Interviewer: The target is a ParE-like toxin from Anaeroplasma, part of a type II ParDE toxin-antitoxin system, and this may be one domain of it: MIYSYELTDLVIKDIDDTLNYISNKLCNKKAAIDLMNNIEACINNICAFPLSYSNCNYYLIKDDSIRHAVIKNYILVFKIYDNKIIFLRFKYSKQNKIL

The starting antibody Fv has these heavy-chain and light-chain sequences: VH: QVQLVQSGAEVKKPGSSVKVSCKASGGESNRPFFGWVRQAPGQGLEWVGSVFMLIEYANYARKFQGRVTITADKSSNIAYMELTSLRFEDTAVYYCARLRYYRVSDYSDEDDDKVQVWGQGTTVTVSS VL: QSALTQPPSASGSPGQSVTISCTGTYNDLVNFNQISWYQQHAGKVPKLMIFEVSNRPSGVPDRFSGSKSGNTASLTVSGLQAEDEADYYCSSQKVFNFQGVFGGGTKLTVL

Structure prediction before any mutation:
């Protein structure tokens, strides 16, 4: 079964801030494009195989349905709800230990 | 309240170029893409390409690769589509659209303009 | 090659239901979580009727519904009215790297 998905305002901002930083502040458009493509592929794989990803229990958990995926040095946090995936946060893993 | 206003109709000769503009006005926009879609007379909708405004990254349909350039000016909120080496089959209405890549879960159901906004279209006629 | 396939036409009588199919392939250009449906009357710009498979923008009547099963998306128009006569296009788009694909379109006739 392939799940539908939603992006929260917060995850959208996390992703946009990250891509803008890499592309415009670090002047590395190629890395930003590569990361963008990796995020897309990850979202598609999560929608197909959400249970293949580890629970995200640190600081966030009251709920076993919250999981995470690793994308390079970043973590994409999502929640499984019925037939839908809700993408919650996108964080740099070294700077945010709560993920 | 967001509107997309495109440049006026163009008549061009084969082998020449056309540059169509698309200006977003009214209200703020959180749509990170300008997309370009065309429709030849009596034909269906066909994707030309798009630009991701945030990082100014353009992507093109394979059939236009090498002939199309899509750019954007974030400060003026204008996107451009330039098509070169024009052929008779490039005669079409060219639409721009301002797109988001996702559904915003907090969005009001009453704001259908928040999902996509389309320009009025620009007719490009290629004739000798 | 990786085009979305629609029947070229569909028809129904007023008050009935019609379903228009949109079939994709395994191609990377098709994302069945991002299927949209557009209505276009002659001489008009396309109007978004369904996005993200099954979501209606505000102002679109609930007699328009979308669904998917496997690699086939469907637009169902119930309670057909004369004004529903138009061309209907399915479209698939990537999430972050907008690469659109359109179906060939379906002419819906109401009689």

Where does it sit?

Designer: Across the target's helices from Asp9 to Asn44 and the strand around Tyr5. Numbering is sequential along each chain, not an antibody scheme, and residues without a chain label are the target's. Every structure and effect on binding here comes from computation, not experiment.

Interviewer: The first trial changes light-chain Val95 to His, in CDR-L3. What happens?

Designer: The valine rests against Glu40 and hydrogen-bonds to it through the backbone. With histidine, predicted affinity decreases. The bond survives but the packing goes, so a larger polar ring probably fits poorly. The starting design remains the current lead.

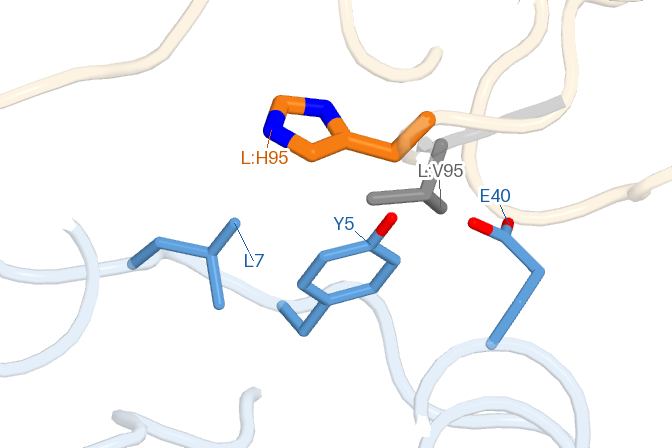
Light-chain Val95 to His near target Tyr5, Leu7 and Glu40, with the old side chain gray, the new orange and the target blue. Throughout, dashed lines are the polar contacts of just the one model drawn; the text follows the consensus of the predictions, so the two can differ.

Interviewer: What about heavy-chain Phe52 to Ile, Leu54 to Val and Tyr102 to Trp, with light-chain Asn33 to Lys?

Designer: In that order, the originals touch Leu19 and Met36; Asp16, Asn20 and Asn24; Leu7 and Ile12; and Tyr5. The predicted effect is strongly negative. No reliable binding geometry emerges, so no single substitution can be blamed.

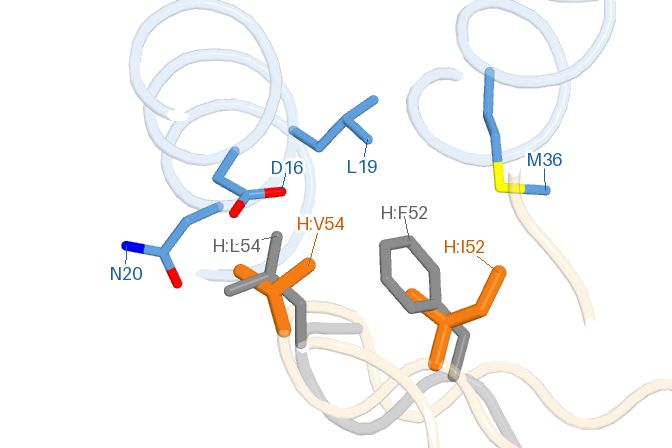
Heavy-chain Leu54 to Val and Phe52 to Ile, with target Asp16, Leu19, Asn20 and Met36.

Interviewer: And heavy-chain Glu56 to Asp, with light-chain Gln34 to Asn, Phe96 to Leu and Asn97 to Ser?

Designer: The glutamate makes a backbone hydrogen bond to Lys29, and the glutamine bonds to Tyr5. The phenylalanine covers Ile15, Met36, Ile39, Glu40 and Ile43, while the asparagine only brushes Met36, Asn37 and Glu40. This variant is predicted to bind more tightly and becomes the current lead.

The aspartate keeps the Lys29 bond. Light-chain Asn34 touches Tyr5 without bonding, light-chain Leu96 covers fewer residues, and light-chain Ser97 adds backbone and side-chain hydrogen bonds to Glu40. Those bonds may help, but the four changes share the credit.

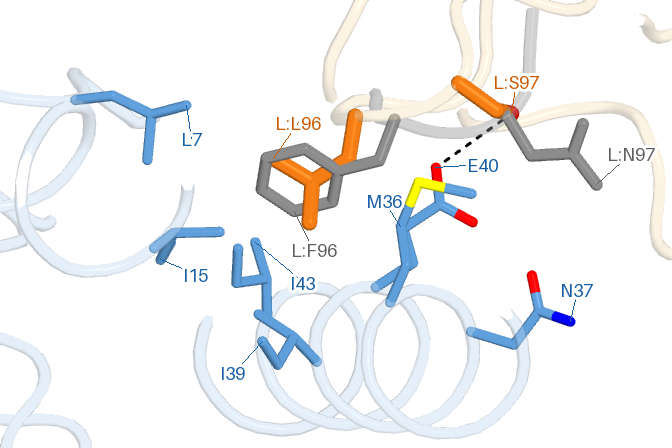
Light-chain Phe96 to Leu and Asn97 to Ser, with target Ile15, Met36, Ile39, Glu40 and Ile43.

Interviewer: How do heavy-chain Tyr101 to Phe and light-chain Asn55 to Gln fare?

Designer: The CDR-H3 tyrosine lies against Leu7 and Ile12, and the CDR-L2 asparagine skims Glu6 and Lys84. Predicted affinity is about the same, so neither is kept. Neither replacement holds a contact, but heavy-chain Tyr102 picks up Ile12, perhaps compensating.

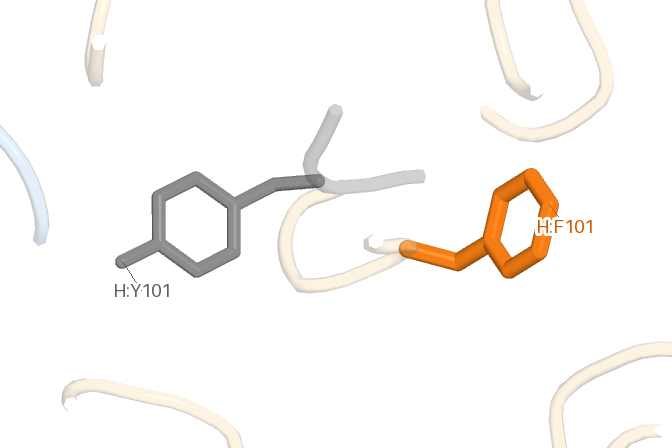
Heavy-chain Tyr101 to Phe, with the old binder laid onto the new pose and no target residue close enough to draw.

Interviewer: Take heavy-chain Leu54 to Ser, Ile55 to Ser and Val104 to Glu, plus light-chain Asn55 to Tyr.

Designer: In CDR-H2, the leucine lies against Asp16 and Asn20, and the isoleucine against Leu19 and Ser23. The other two graze Glu6, the asparagine also Lys84. Predicted affinity is much lower, and the set is dropped. The complex has no dependable pose, though stripping two hydrophobic side chains from the helix face is a plausible cause.

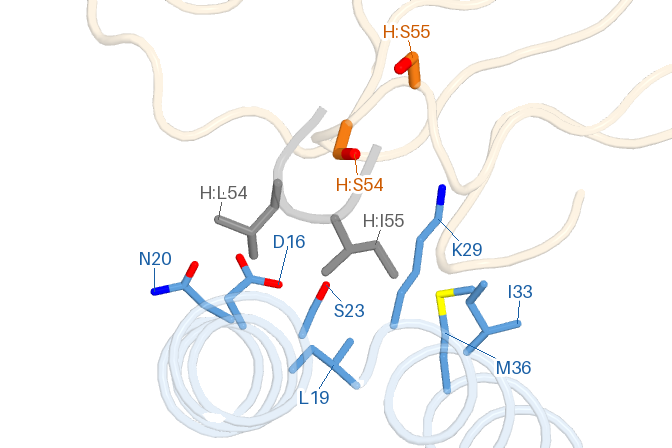
Heavy-chain Ile55 to Ser and Leu54 to Ser, laid onto the earlier pose, with target Asp16, Leu19, Asn20 and Ser23.

Interviewer: What does light-chain Val95 to Pro do?

Designer: In the current lead, the valine sits against Tyr5, Glu40 and Ile43. Predicted affinity increases, and proline is carried forward. It touches the same three residues, while light-chain Leu96 reaches Ile15 and light-chain Tyr26 reaches Ile2. Proline is compact and restricts the backbone, so it may hold CDR-L3 in a shape that fits.

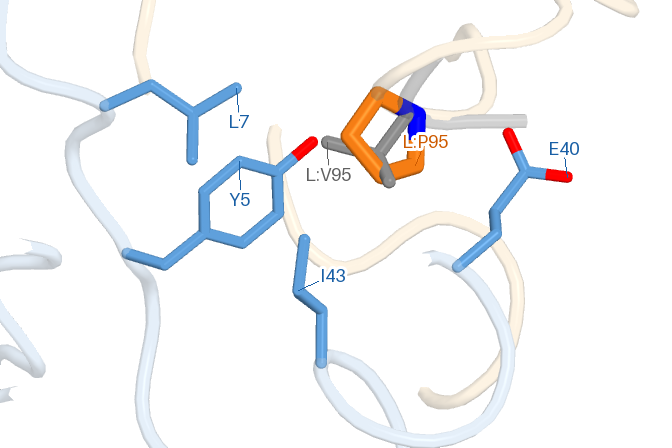
Light-chain Val95 to Pro, with target Tyr5, Leu7, Glu40 and Ile43.

Interviewer: And next door, light-chain Lys94 to His?

Designer: The lysine lies along Glu40. This substitution is expected to reduce affinity and is set aside. Histidine makes only glancing contact with Tyr5 and Glu40, and its rigid ring may suit the spot less well than a flexible chain.

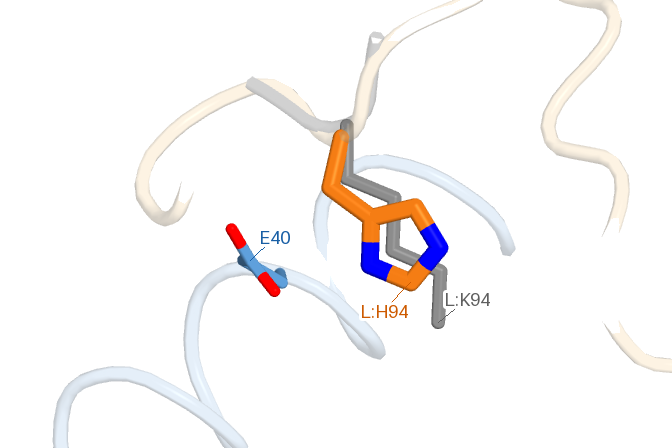
Light-chain Lys94 to His, with target Glu40.

Interviewer: What about light-chain Asn55 to Thr?

Designer: The asparagine just reaches Lys84. Predicted affinity is essentially unchanged, and the current lead stays. Threonine is equally distant, suggesting this edge position contributes little.

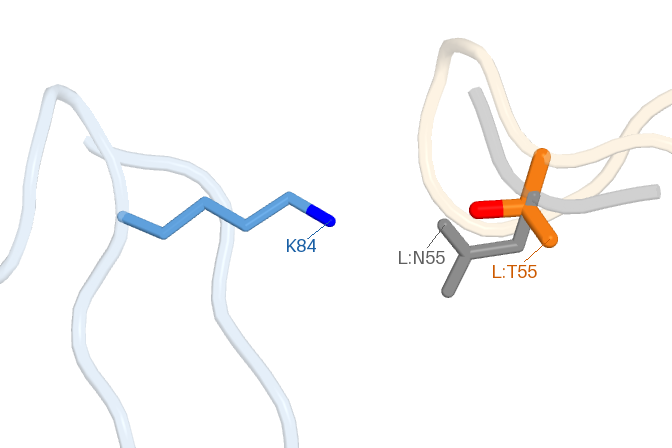
Light-chain Asn55 to Thr, with target Lys84.

Interviewer: In CDR-L1, how about light-chain Tyr26 to Ser and Asn31 to Tyr?

Designer: The tyrosine touches Ile2, and the asparagine brushes Asn44. The predicted effect is neutral, so the pair is not adopted. Serine loses Ile2 while the new tyrosine leans on Asn44. The changes may cancel, or both may matter little.

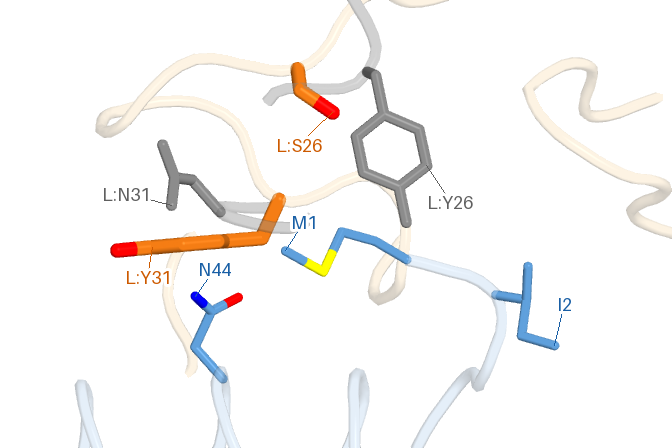
Light-chain Asn31 to Tyr and Tyr26 to Ser, with target Met1, Ile2 and Asn44.

Interviewer: Suppose light-chain Ser97 goes back to Asn.

Designer: The serine bonds to Glu40 through both backbone and side chain. Predicted affinity holds about level, and serine stays. Asparagine keeps only the backbone bond, while light-chain Asn33 gains contacts with Ile2 and Tyr3. So the hydroxyl seems dispensable here and may not explain the earlier gain.

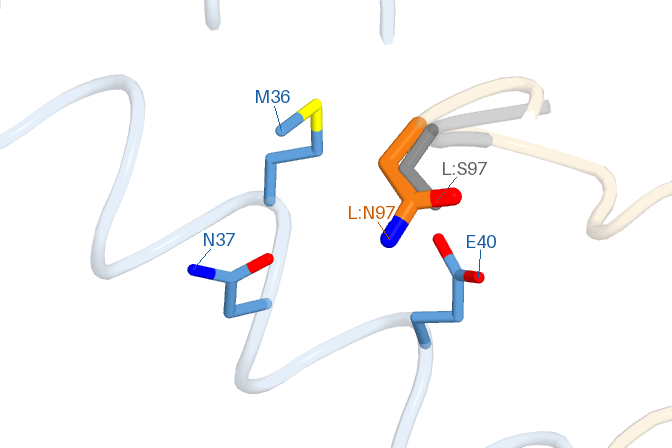
Light-chain Ser97 to Asn, with target Met36, Asn37 and Glu40.

Interviewer: And light-chain Lys94 to Asn with Ser97 to Met?

Designer: Both originals contact Glu40, the lysine by packing and the serine by hydrogen bonds. The variant is predicted to bind far more weakly and is discarded. Asparagine bonds to Glu40, and methionine touches Met36 and Glu40 but loses both bonds. Meanwhile, light-chain Pro95 loses Glu40 and light-chain Leu96 loses Met36, so the pair may unseat the loop.

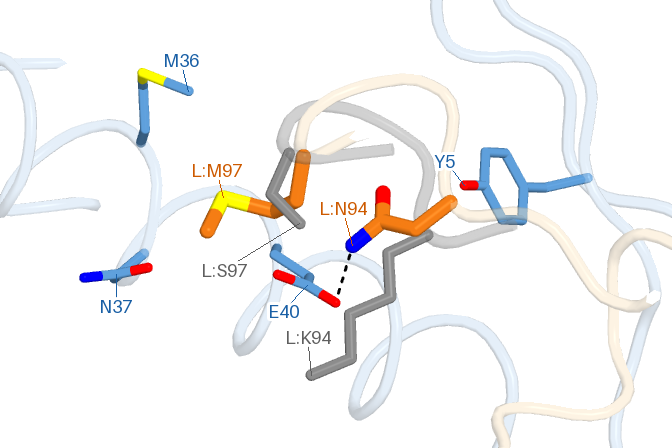
Light-chain Ser97 to Met and Lys94 to Asn, with target Tyr5, Met36, Asn37 and Glu40.

Interviewer: What comes of heavy-chain Arg31 to Gln and Arg100 to Ser, with light-chain Tyr26 to Arg and Pro95 to Gly?

Designer: The first arginine touches Ile12, and the second forms a salt bridge with Asp16. The tyrosine meets Ile2, and the proline Tyr5, Glu40 and Ile43. Predicted affinity decreases sharply, leaving the current lead in place. The pose shifts, glycine hardly reaches the target, and the other three lose their contacts. Lost charge pairing and a looser loop could both contribute.

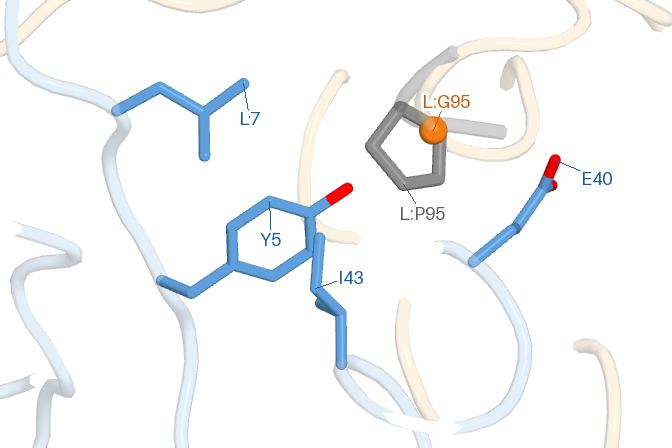
Light-chain Pro95 to Gly, with target Tyr5, Leu7, Glu40 and Ile43.

Interviewer: And heavy-chain Arg31 to Leu alone?

Designer: That CDR-H1 arginine rests on Ile12. The predicted effect is negative, so it stays. Leucine makes no lasting contact despite being hydrophobic. It may lack the reach, or the positive charge may matter near Asp16.

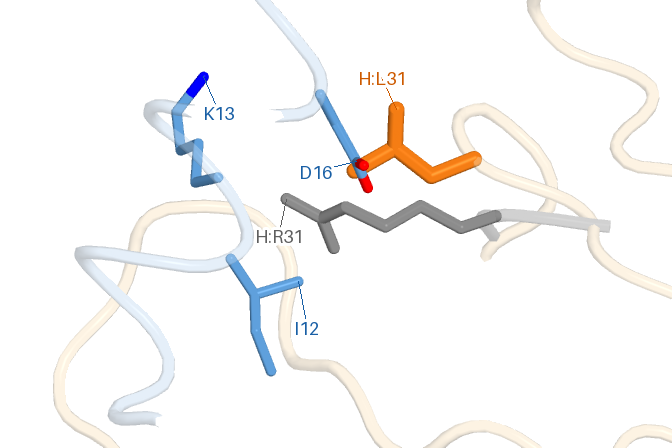
Heavy-chain Arg31 to Leu, with target Ile12, Lys13 and Asp16.

Interviewer: How about light-chain Asn33 to Ala and Lys94 to Thr?

Designer: The asparagine touches Tyr5 and Cys47, and the lysine Glu40. Together the substitutions are expected to enhance affinity, giving a new current lead. Alanine keeps Tyr5, and threonine only skims Tyr5 and Glu40. Elsewhere, light-chain Val30 gains Asn44 and light-chain Leu96 gains Ile43. Smaller side chains may let the loops settle closer, though neither change is tested alone.

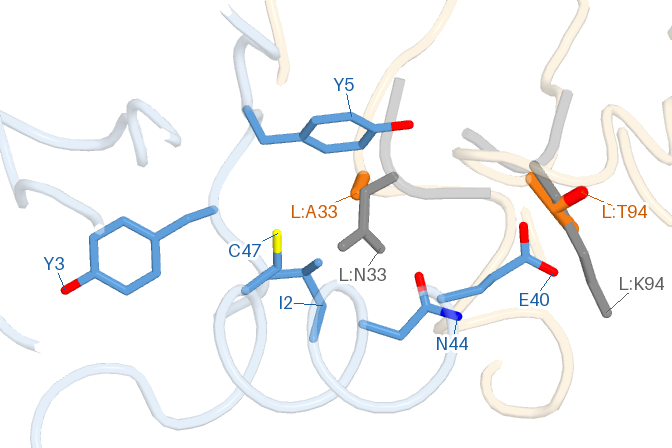
Light-chain Asn33 to Ala and Lys94 to Thr, with target Tyr5, Glu40, Asn44 and Cys47.

Interviewer: Now heavy-chain Asp56 to Arg, with light-chain Leu29 to Ile, Thr94 to Ser and Pro95 to Ala?

Designer: The aspartate has a salt bridge and a backbone bond to Lys29. The leucine and threonine make marginal contacts, and the proline sits against Tyr5, Glu40 and Ile43. Predicted affinity is far lower, and nothing is kept. Without a trustworthy pose, repulsion between the arginine and Lys29 is only a suspicion, as is losing proline's rigidity.

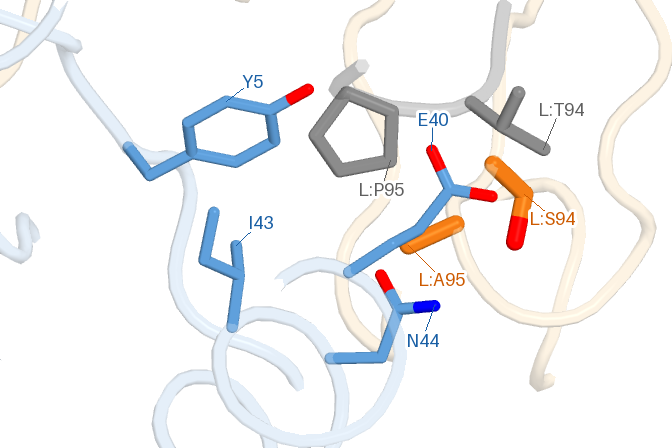
Light-chain Pro95 to Ala and Thr94 to Ser, laid onto the earlier pose, with target Tyr5, Glu40, Ile43 and Asn44.

Interviewer: What does light-chain Ala33 to Leu do?

Designer: Alanine touches Tyr5. There is no clear change in predicted affinity, so it remains. Leucine adds Asn44 and Cys47, but light-chain Val53 loses Ser4 and light-chain Lys68 loses its bond to Ile2. The gains and losses may balance, and smallness is apparently not required here.

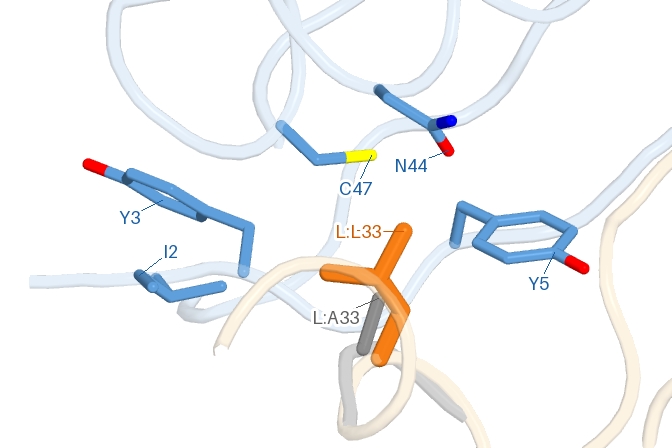
Light-chain Ala33 to Leu, with target Tyr5, Asn44 and Cys47.

Interviewer: And heavy-chain Tyr101 to Arg with Asp112 to Glu?

Designer: Neither original holds a target contact in the current lead. Predicted affinity is similar, and the pair is not adopted. Arginine forms a salt bridge with Asp16, while glutamate stays clear of the target. Heavy-chain Arg100 already pairs with Asp16, so a second partner may add little.

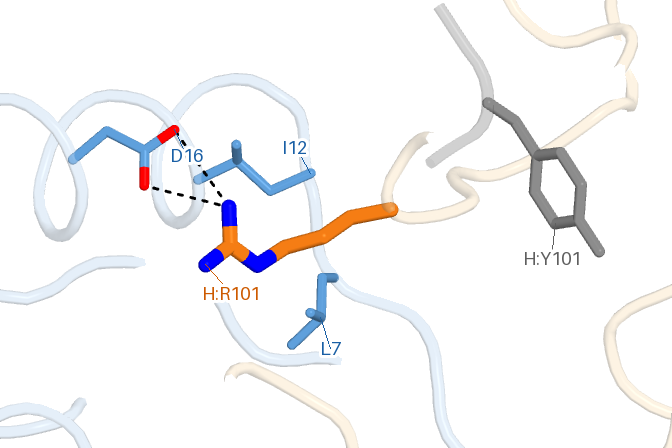
Heavy-chain Tyr101 to Arg, with the old binder laid onto the new pose, near target Leu7, Ile12 and Asp16.

Interviewer: What about heavy-chain Leu54 to Pro, with light-chain Leu29 to Phe, Pro95 to Ser and Phe98 to Ile?

Designer: The heavy-chain leucine covers Asp16 and Asn20 and makes a backbone bond to Asn24. The proline meets Tyr5, Glu40 and Ile43, while the other two have little or no contact. The predicted effect is strongly negative, so the set is dropped.

The new proline loses the Asn24 bond and most of the packing. Serine bonds to Glu40, isoleucine reaches Met36, and phenylalanine only grazes Ile2. Heavy-chain Asp56 loses its salt bridge, and light-chain Leu96 loses Met36 and Ile39. Both loops seem disturbed, with no single cause isolated.

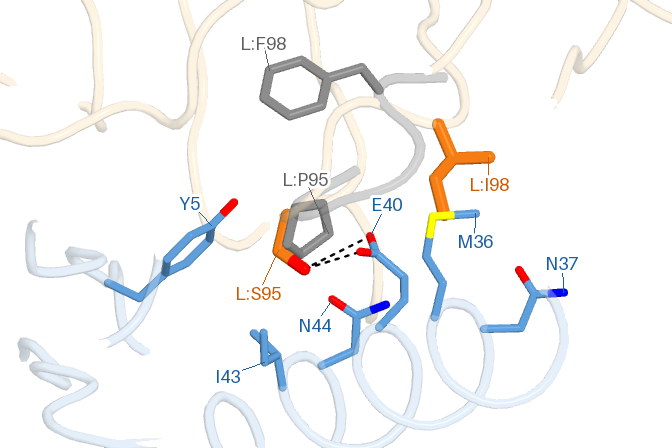
Light-chain Pro95 to Ser and Phe98 to Ile, with target Tyr5, Met36, Glu40 and Ile43.

Interviewer: Which design comes out best?

Designer: The one with heavy-chain Asp56 and light-chain Ala33, Asn34, Thr94, Pro95, Leu96 and Ser97. It has a confidently modelled interface and is predicted to bind far more tightly than the start: VH: QVQLVQSGAEVKKPGSSVKVSCKASGGESNRPFFGWVRQAPGQGLEWVGSVFMLIDYANYARKFQGRVTITADKSSNIAYMELTSLRFEDTAVYYCARLRYYRVSDYSDEDDDKVQVWGQGTTVTVSS VL: QSALTQPPSASGSPGQSVTISCTGTYNDLVNFANISWYQQHAGKVPKLMIFEVSNRPSGVPDRFSGSKSGNTASLTVSGLQAEDEADYYCSSQTPLSFQGVFGGGTKLTVL

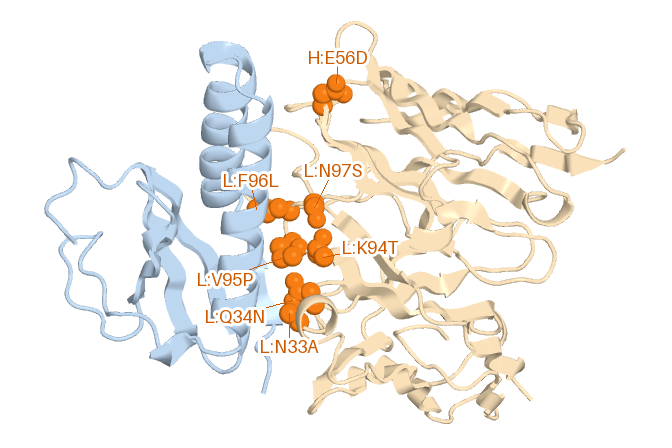
The whole final complex, target pale blue and binder pale orange, with side chains changed from the start as orange spheres.

Interviewer: So what does this target want from a binder?

Designer: The predictions favor hydrophobic cover on its helices. Light-chain Leu96 lies over Ile15, Met36, Ile39 and Ile43, with rigid light-chain Pro95 beside it against Tyr5. Heavy-chain Phe52, Leu54, Ile55 and Tyr57 cover Asn20, Leu19, Ile33 and Met36.

Around that core, they favor a small polar residue at light-chain 97 bonding to Glu40, an acid at heavy-chain 56 facing Lys29, and heavy-chain Arg100 and Arg103 facing Asp16 and Asp9, though not all of these are tested alone. Light-chain 55 and heavy-chain 101 appear more tolerant.

They disfavor histidine at light-chain 94 or 95 and leucine at heavy-chain 31. Every combination that replaces heavy-chain Leu54 or light-chain Pro95 is predicted to bind far more weakly, so both are safest left alone. Extra contacts at the rim do not by themselves raise predicted affinity.